Scientist: The target is a DNA-binding MarR family transcriptional regulator from the Terrabacteria group.

Target sequence: MAYENTIENRREIIEMIKDLSNYFTNIRDELCEPYGLSSIQAVIILDVYHHPEARRVTDICKRLHKSTNTISPLINRLVEKGYLKKKVSKEDARSTHVFLTDKTKEMASNILVDVSDYTWPFFDSVNDEEFNKVYEALKLLLEVTSEWNI

Starting nanobody, numbered sequentially along the chain: QVQLVESGGGLVQAGGSLRLSCAASGAISGLLKMTWFRQAPGKEREFVAAVRMRTGEETYLPSVKGRFTISRDNAKNTVYLQMSSLKPEDTAVYYCGGLQTVGRRGTGVKYYWGQGTQVTVSS

The two are predicted to dock like this:
């Protein structure tokens, strides 16, 4: 069945994206609940985990598509809780880099494996053709939206 | 949903050993992970150890690695935490948790918890 590019069908696409985003956010919240973390706190921790070099707050903001005014207070709260550390860069004394504590590295690793284990049964329900359709549709949408920032 | 019951806690001298058990019953299908967390008074809940049900992979809090061992007995649907070289800082309520798929097609997940068992390590 082919869908035409109408105002109604555009609205349906936006609502489907919103519903999926809410669905996956709720899953992440459940996976993070034992650790006492909100979804956004987990996203920051996982971002730092995936970039093992100490990173500036501005680099984290760039990767997460969030302002410094949004991210800095969240990082400061995570430092106060003992999840993160800040260090002044030896290469640039004016820049501050964010690091995971050792306890937090283990927590991040557990959350990532949980996500992998959960998504594995989820994707078993689709065949290769269905998977490829979803992948190409999402890839196209991401390419279109990234051009809006030019 | 899965039901979890911990046992094996108690009072022990520093340097001693304890073995905690967590028996799983009820709706046990869809269990992804069995885990141990602990909470001492005035402190946040802390991950201790976990075993992945599909792969058998074990993970540990760094401070207990080499002292604690998680294991399972699939015939009894039971997970164990063998604690050795216990220190006063290991004193806490230990909770067994299970991460389980939920919903009609298993598309959601939820943690379920036991009641907790007290471990007290005297110096």
């Amino acid at each position: 069945m082919a869908y035409e590019n109408t105002i109604e069908n555009r609205r349906e696409i936006i609502e489907m994206i919103k519903d999926l985003s809410n669905y996956f956010t709720n899953i992440r919240d459940e996976l993070c609940e034992p650790y006492g973390l909100s979804s956004i706190q987990a996203v920051i921790i996982l971002d730092v985990y995936h970039h093992p070099e100490a990173r500036r707050v501005t680099d984290i903001c760039k990767r997460l598509h969030k302002s410094t005014n949004t991210i800095s207070p969240l990082i400061n709260r995570l430092v106060e809780k003992g999840y993160l550390k800040k260090k002044v860069s030896k290469e640039d004394a004016r820049s501050t880099h964010v690091f995971l504590t050792d306890k937090t590295k283990e927590m991040a690793s557990n959350i990532l494996v949980d996500v992998s284990d959960y998504t594995w049964p989820f994707f078993d329900s689709v065949n290769d053709e269905e998977f490829n359709k979803v992948y190409e549709a999402l890839k196209l949408l991401l390419e279109v939206t990234s051009e809006w920032n030019i | 949903q899965v039901q979890l019951v911990e046992s094996g806690g108690g009072l022990v001298q520093a340097g001693g050993s304890l073995r905690l058990s967590c028996a799983a019953s009820g709706a046990i299908s869809g269990l992804l992970k069995m885990t141990w967390f602990r909470q001492a008074p005035g402190k946040e809940r802390e991950f201790v150890a976990a075993v992945r049900m599909r792969t058998g992979e074990e993970t540990y809090l760094p401070s207990v690695k080499g002292r604690f061992t998680i294991s399972r007995d699939n015939a009894k649907n039971t997970v164990y935490l063998q604690m050795s070289s216990l220190k006063p800082e290991d004193t806490a309520v230990y909770y067994c948790g299970g991460l389980q798929t939920v919903g009609r097609r298993g598309t959601g997940v939820k943690y379920y918890w036991g009641q907790g068992t007290q471990v007290t390590v005297s110096s």

Colleague: All structures and effects here are predictions from a structural model, plausible but not verified by measurement.

Scientist: The first trial is Thr107Arg in the binder's CDR3, where the threonine's backbone hydrogen-bonds to target Tyr23 and Tyr118. What happens?

Colleague: The predicted effect is positive, and this becomes the working design. Arginine keeps the same backbone bonds, so the contacts don't explain the gain.

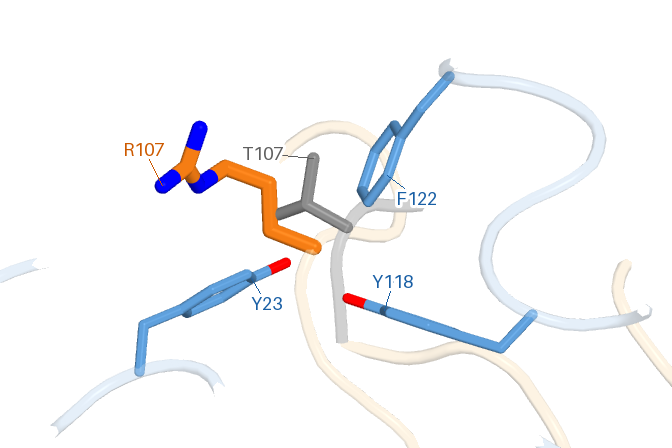
Thr107Arg beside target Tyr23, Tyr118 and Phe122, with the old side chain gray, the new one orange and target residues blue. The close-ups each come from a single predicted structure, whose polar contacts are dashed; some don't hold up in repeat predictions, and the text doesn't count them.

Scientist: What about Leu99Ala+Val109Thr in CDR3? Leu99 packs against target Leu31 and Asp114, and Val109 against Ile27, Glu30, Leu31 and Tyr118.

Colleague: The calculation strongly disfavors the pair and finds no reliable binding arrangement. Shrinking one side chain and making the other polar probably weakens a hydrophobic patch, though their shares can't be separated.

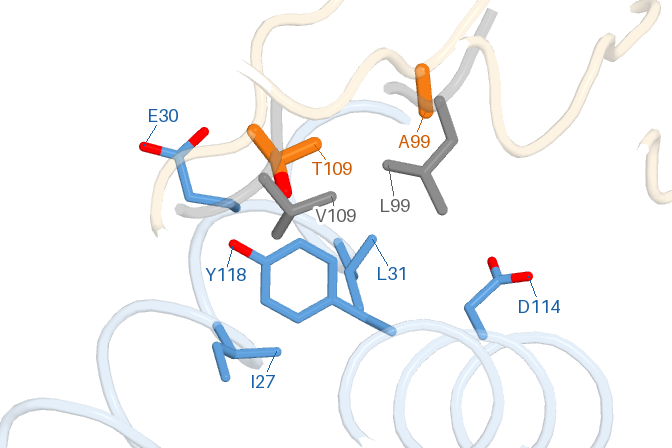
Leu99Ala+Val109Thr with target Ile27, Glu30, Leu31, Asp114 and Tyr118.

Scientist: And Arg52Trp in CDR2? The arginine hydrogen-bonds to target Asn110, rests on Val113 and forms salt bridges with Asp114 and Asp117.

Colleague: That is a much poorer predicted binder, with no dependable placement on the target. In this setting, tryptophan apparently cannot make up for the lost polar network.

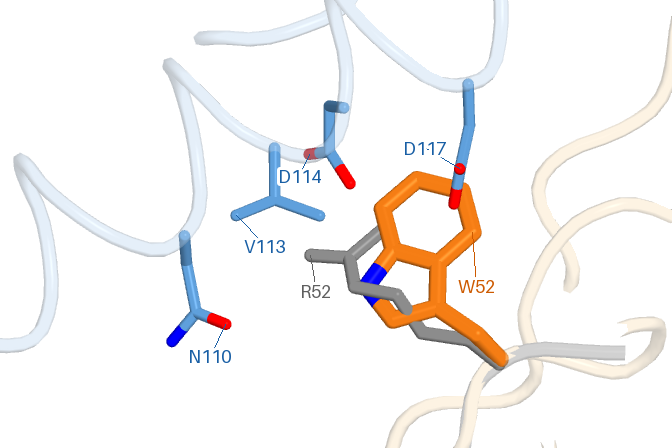
Arg52Trp laid onto the earlier pose, near target Asn110, Val113, Asp114 and Asp117.

Scientist: How about Arg52Trp+Met53Phe? It replaces that same arginine, along with a neighbor that has no consistent target contact.

Colleague: This pair is favored by the calculation and joins Arg107 in the working design. Trp52 lies against target Asn110, Val113, Asp114 and Asp117 and hydrogen-bonds to Asp114, while binder Glu57 gains contact with Val113. Phe53 has no consistent target contact either, yet it is the only difference from the previous trial. It may shape the loop so that the tryptophan fits.

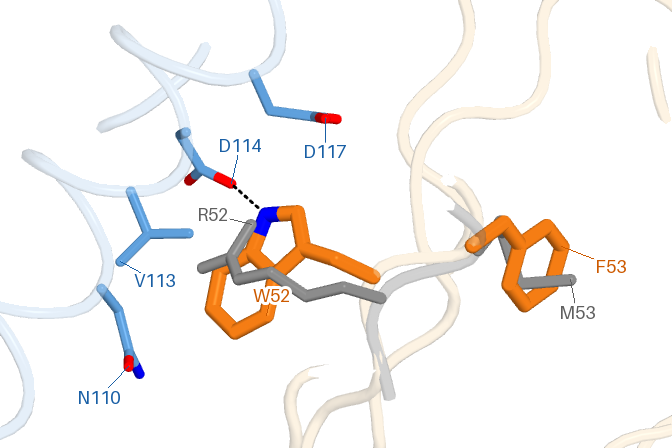
Arg52Trp+Met53Phe with target Asn110, Val113, Asp114 and Asp117.

Scientist: Take Leu32Thr+Arg54Ile. Leu32 in CDR1 touches target Tyr118, and Arg54 in CDR2 pairs with Asp117 and lies against Trp120.

Colleague: The predicted effect is strongly negative. Thr32 still touches Tyr118, but Ile54 has no stable contact, and binder Trp52 loses its packing on the aspartates. Removing a positive charge beside an acidic surface is a plausible cause, but either mutation could contribute.

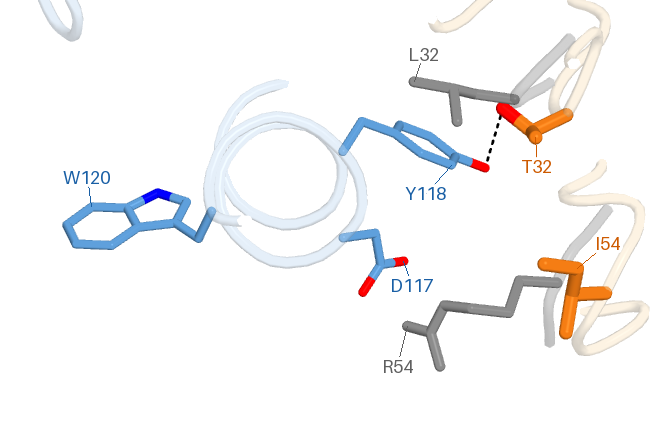
Leu32Thr+Arg54Ile with target Asp117, Tyr118 and Trp120.

Scientist: What does Leu99Ile do? In the working design, that leucine sits against target Leu31.

Colleague: It is expected to hurt. Isoleucine still reaches Leu31, but binder Tyr111 loses its backbone bond to target Glu30, and binder Arg45 its salt bridge to Glu33. Branching nearer the backbone may nudge the surrounding residues out of place.

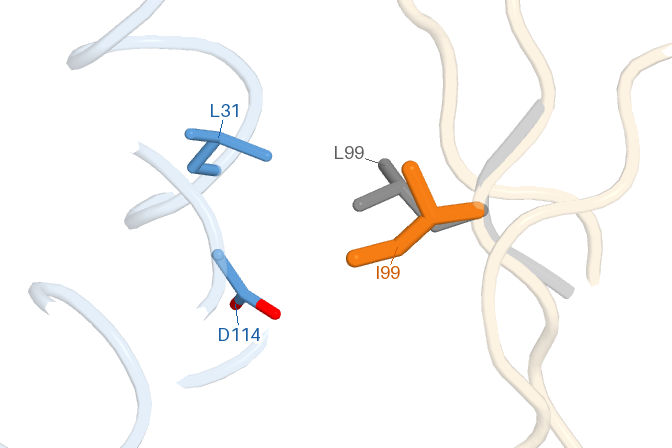
Leu99Ile with target Leu31 and Asp114.

Scientist: And Lys33Leu+Gly108Arg? Lys33 in CDR1 makes a salt bridge with target Asp114, while Gly108 in CDR3 only grazes Ile27 and Tyr118.

Colleague: The pair is heavily disfavored, and the model cannot settle on a complex. Leucine can't supply the charge pairing, and arginine may crowd the glycine's spot. Either could be responsible.

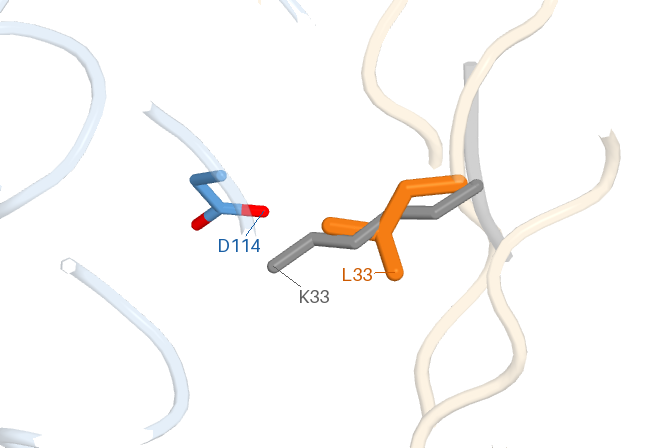
Lys33Leu laid onto the earlier pose, beside target Asp114.

Scientist: Consider Trp52Arg+Arg107Leu. Trp52 covers target Asn110, Val113 and both aspartates. Arg107 has its two backbone bonds and now also leans on target Tyr23.

Colleague: That gives a far poorer predicted binder. Arg52 contacts Asn110, Val113 and Asp114, but not Asp117. Leu107 keeps the backbone bonds without the Tyr23 packing. Lost surface contact at both sites may add up.

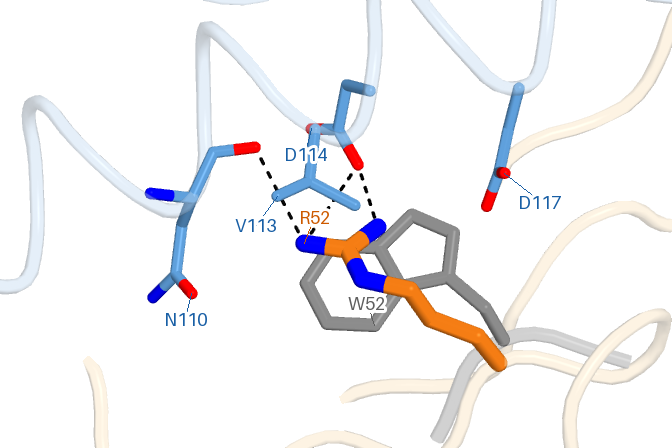
Trp52Arg with target Asn110, Val113, Asp114 and Asp117.

Scientist: What about Trp52Arg alone, replacing the ring over that same patch?

Colleague: The predicted effect is negative, though less so than with Leu107. Arginine forms salt bridges to both target aspartates, but binder Glu57 loses Val113. With Phe53 next door, broad packing seems worth more than those charge pairs.

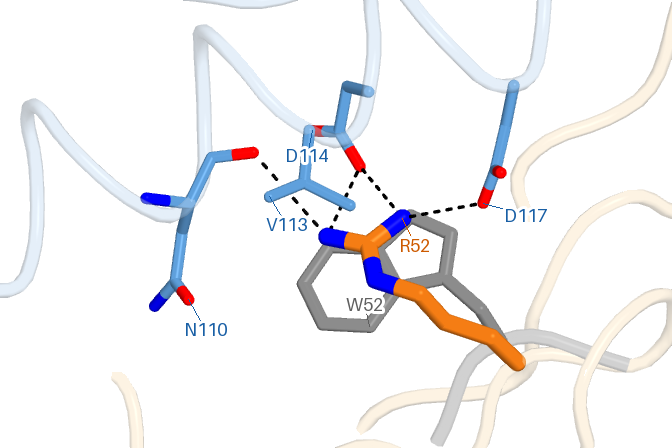
Trp52Arg near target Asn110, Val113, Asp114 and Asp117.

Scientist: How does Arg54Lys fare, given the arginine's contacts with target Asp117 and Trp120?

Colleague: It is disfavored by the calculation. Lysine retains the Trp120 contact but loses the salt bridge. Charge alone appears insufficient, and arginine's longer reach and broad guanidinium group may let it meet both partners.

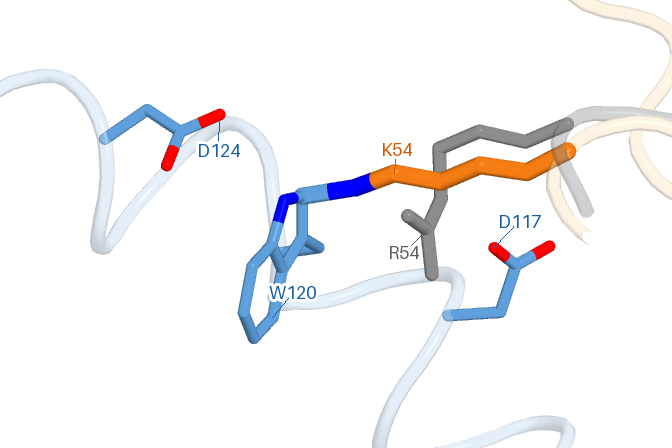
Arg54Lys with target Asp117, Trp120 and Asp124.

Scientist: And Trp52His, a different aromatic ring on the patch from target Asn110 to Asp117?

Colleague: That is expected to hurt badly. Histidine touches Val113 and hydrogen-bonds to Asp117, but gives up Asn110 and Asp114. Its ring is probably too small to span the site.

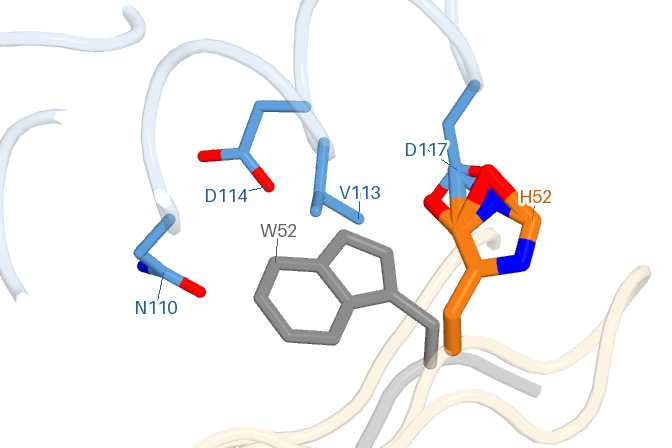
Trp52His with target Asn110, Val113, Asp114 and Asp117.

Scientist: What of Trp52Arg+Arg107Phe? That changes the ring over target Val113 and the residue bonded to Tyr23 and Tyr118.

Colleague: It is a poorer predicted binder. Arg52 again pairs with both aspartates, while Phe107 trades the backbone bonds for packing on target Thr119 and Phe122. Trp52Arg alone is similarly disfavored, so phenylalanine's own effect is unclear, but it does not offset the loss.

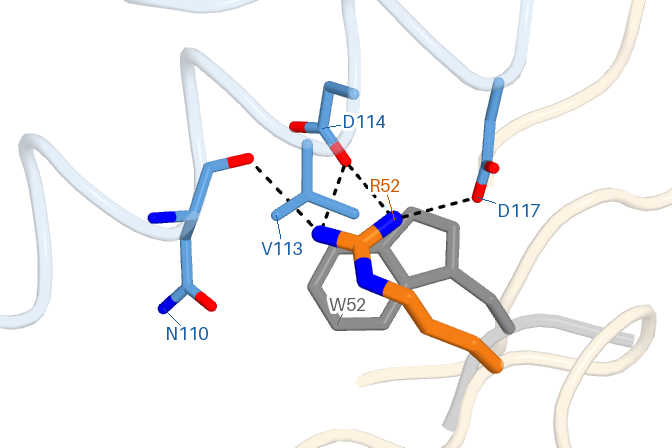
Trp52Arg beside target Asn110, Val113, Asp114 and Asp117.

Scientist: Take Thr59Ile in CDR2, where the threonine hydrogen-bonds to target Asn110.

Colleague: The calculation strongly disfavors it. Isoleucine touches Asn110 without the bond, the binder shifts, and its Trp52 comes off Asn110 and Val113. The hydroxyl likely helps hold CDR2 in position.

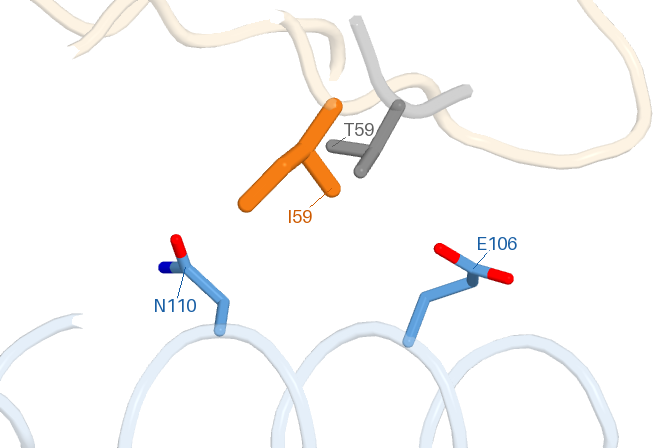
Thr59Ile with target Glu106 and Asn110.

Scientist: And Lys33Gln+Gly108Phe? These replace the lysine paired with target Asp114 and the glycine skimming Ile27 and Tyr118.

Colleague: The predicted effect is large and negative. Gln33 hardly reaches the target, Phe108 meets target Asn26, and the binder moves, bringing its Glu57 near the like-charged Asp117. Both trials at these positions remove a charge and add bulk, so the cause remains ambiguous.

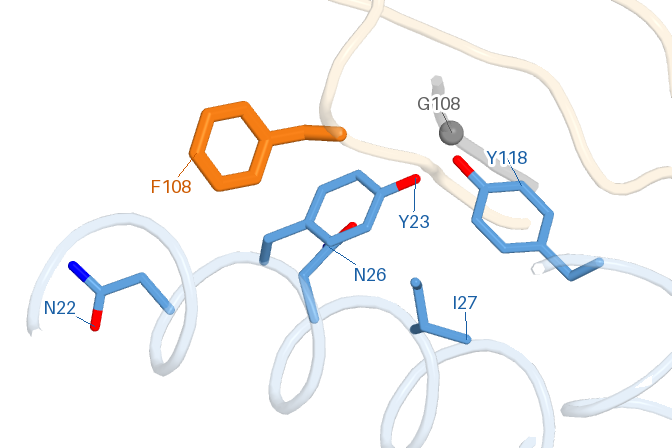
Gly108Phe with target Asn22, Tyr23, Asn26, Ile27 and Tyr118.

Scientist: What about Tyr111Leu in CDR3? The tyrosine packs against target Glu30, Leu31 and Pro34, and its backbone bonds to Glu30.

Colleague: It is expected to hurt severely, and no trustworthy docked structure emerges. Leucine could in principle make the backbone bond, which suggests that the broad aromatic side chain is what matters.

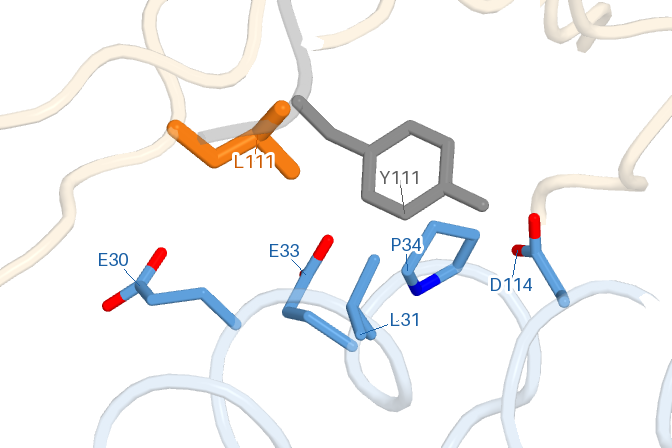
Tyr111Leu with target Glu30, Leu31, Glu33, Pro34 and Asp114.

Scientist: How about Arg107Leu by itself, at the contact with target Tyr23 and Tyr118?

Colleague: That makes a much poorer predicted binder. Leu107 touches target Phe122 and loses both backbone bonds. A hydrophobic side chain may draw the loop toward Phe122, though leucine kept those bonds alongside Arg52, so that is at best a partial explanation.

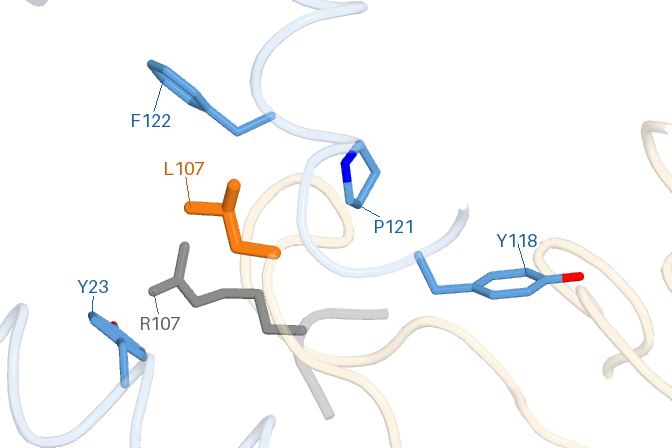
Arg107Leu with target Tyr23, Tyr118, Pro121 and Phe122.

Scientist: And Leu32Tyr, where the leucine rests on target Tyr118?

Colleague: It is strongly disfavored. Tyrosine contacts target Pro121 instead, and binder Arg54 loses its salt bridge to Asp117. The larger ring probably doesn't fit the leucine's space.

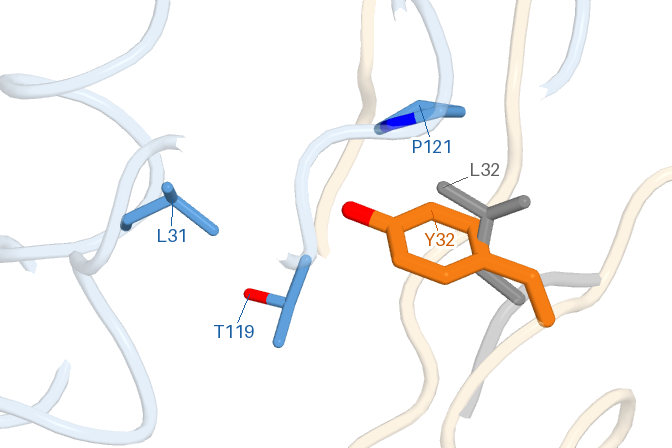
Leu32Tyr, with the old binder laid onto the new pose, near target Leu31, Thr119 and Pro121.

Scientist: Which design comes out best overall?

Colleague: The one carrying Arg52Trp+Met53Phe+Thr107Arg. It is a far better predicted binder than the start, with a confidently modelled interface.

Its sequence: QVQLVESGGGLVQAGGSLRLSCAASGAISGLLKMTWFRQAPGKEREFVAAVWFRTGEETYLPSVKGRFTISRDNAKNTVYLQMSSLKPEDTAVYYCGGLQTVGRRGRGVKYYWGQGTQVTVSS

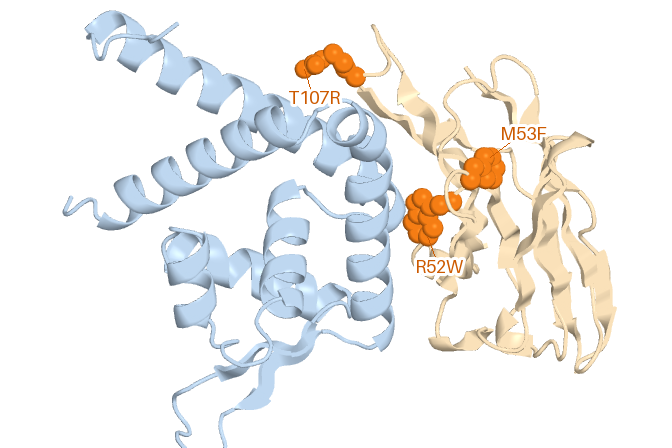
The whole final complex, with the target pale blue, the binder pale orange and the side chains that differ from the start as orange spheres.

Scientist: So what does this target want from a binder?

Colleague: On the helical patch from target Asn110 to Trp120, the predictions favor a broad ring flanked by polar partners. That means binder Trp52, provided Phe53 accompanies it, with Thr59's hydroxyl at Asn110, Arg54 at Asp117 and Trp120, and probably Lys33 at Asp114.

Around target Ile27, Leu31, Pro34 and Tyr118, they favor close nonpolar packing from binder Leu32, Leu99, Tyr111 and probably Val109, with Arg107 beside target Tyr23. The binder's framework residues Phe37, Arg45, Phe47 and Trp113 add contacts from target Glu33 to Tyr35, though no trial tests them.

The predictions argue against smaller side chains at binder positions 52 and 111, a tyrosine at 32, isoleucine at 59 or 99, lysine at 54 and leucine at 107. They also disfavor removing Lys33's charge while enlarging Gly108.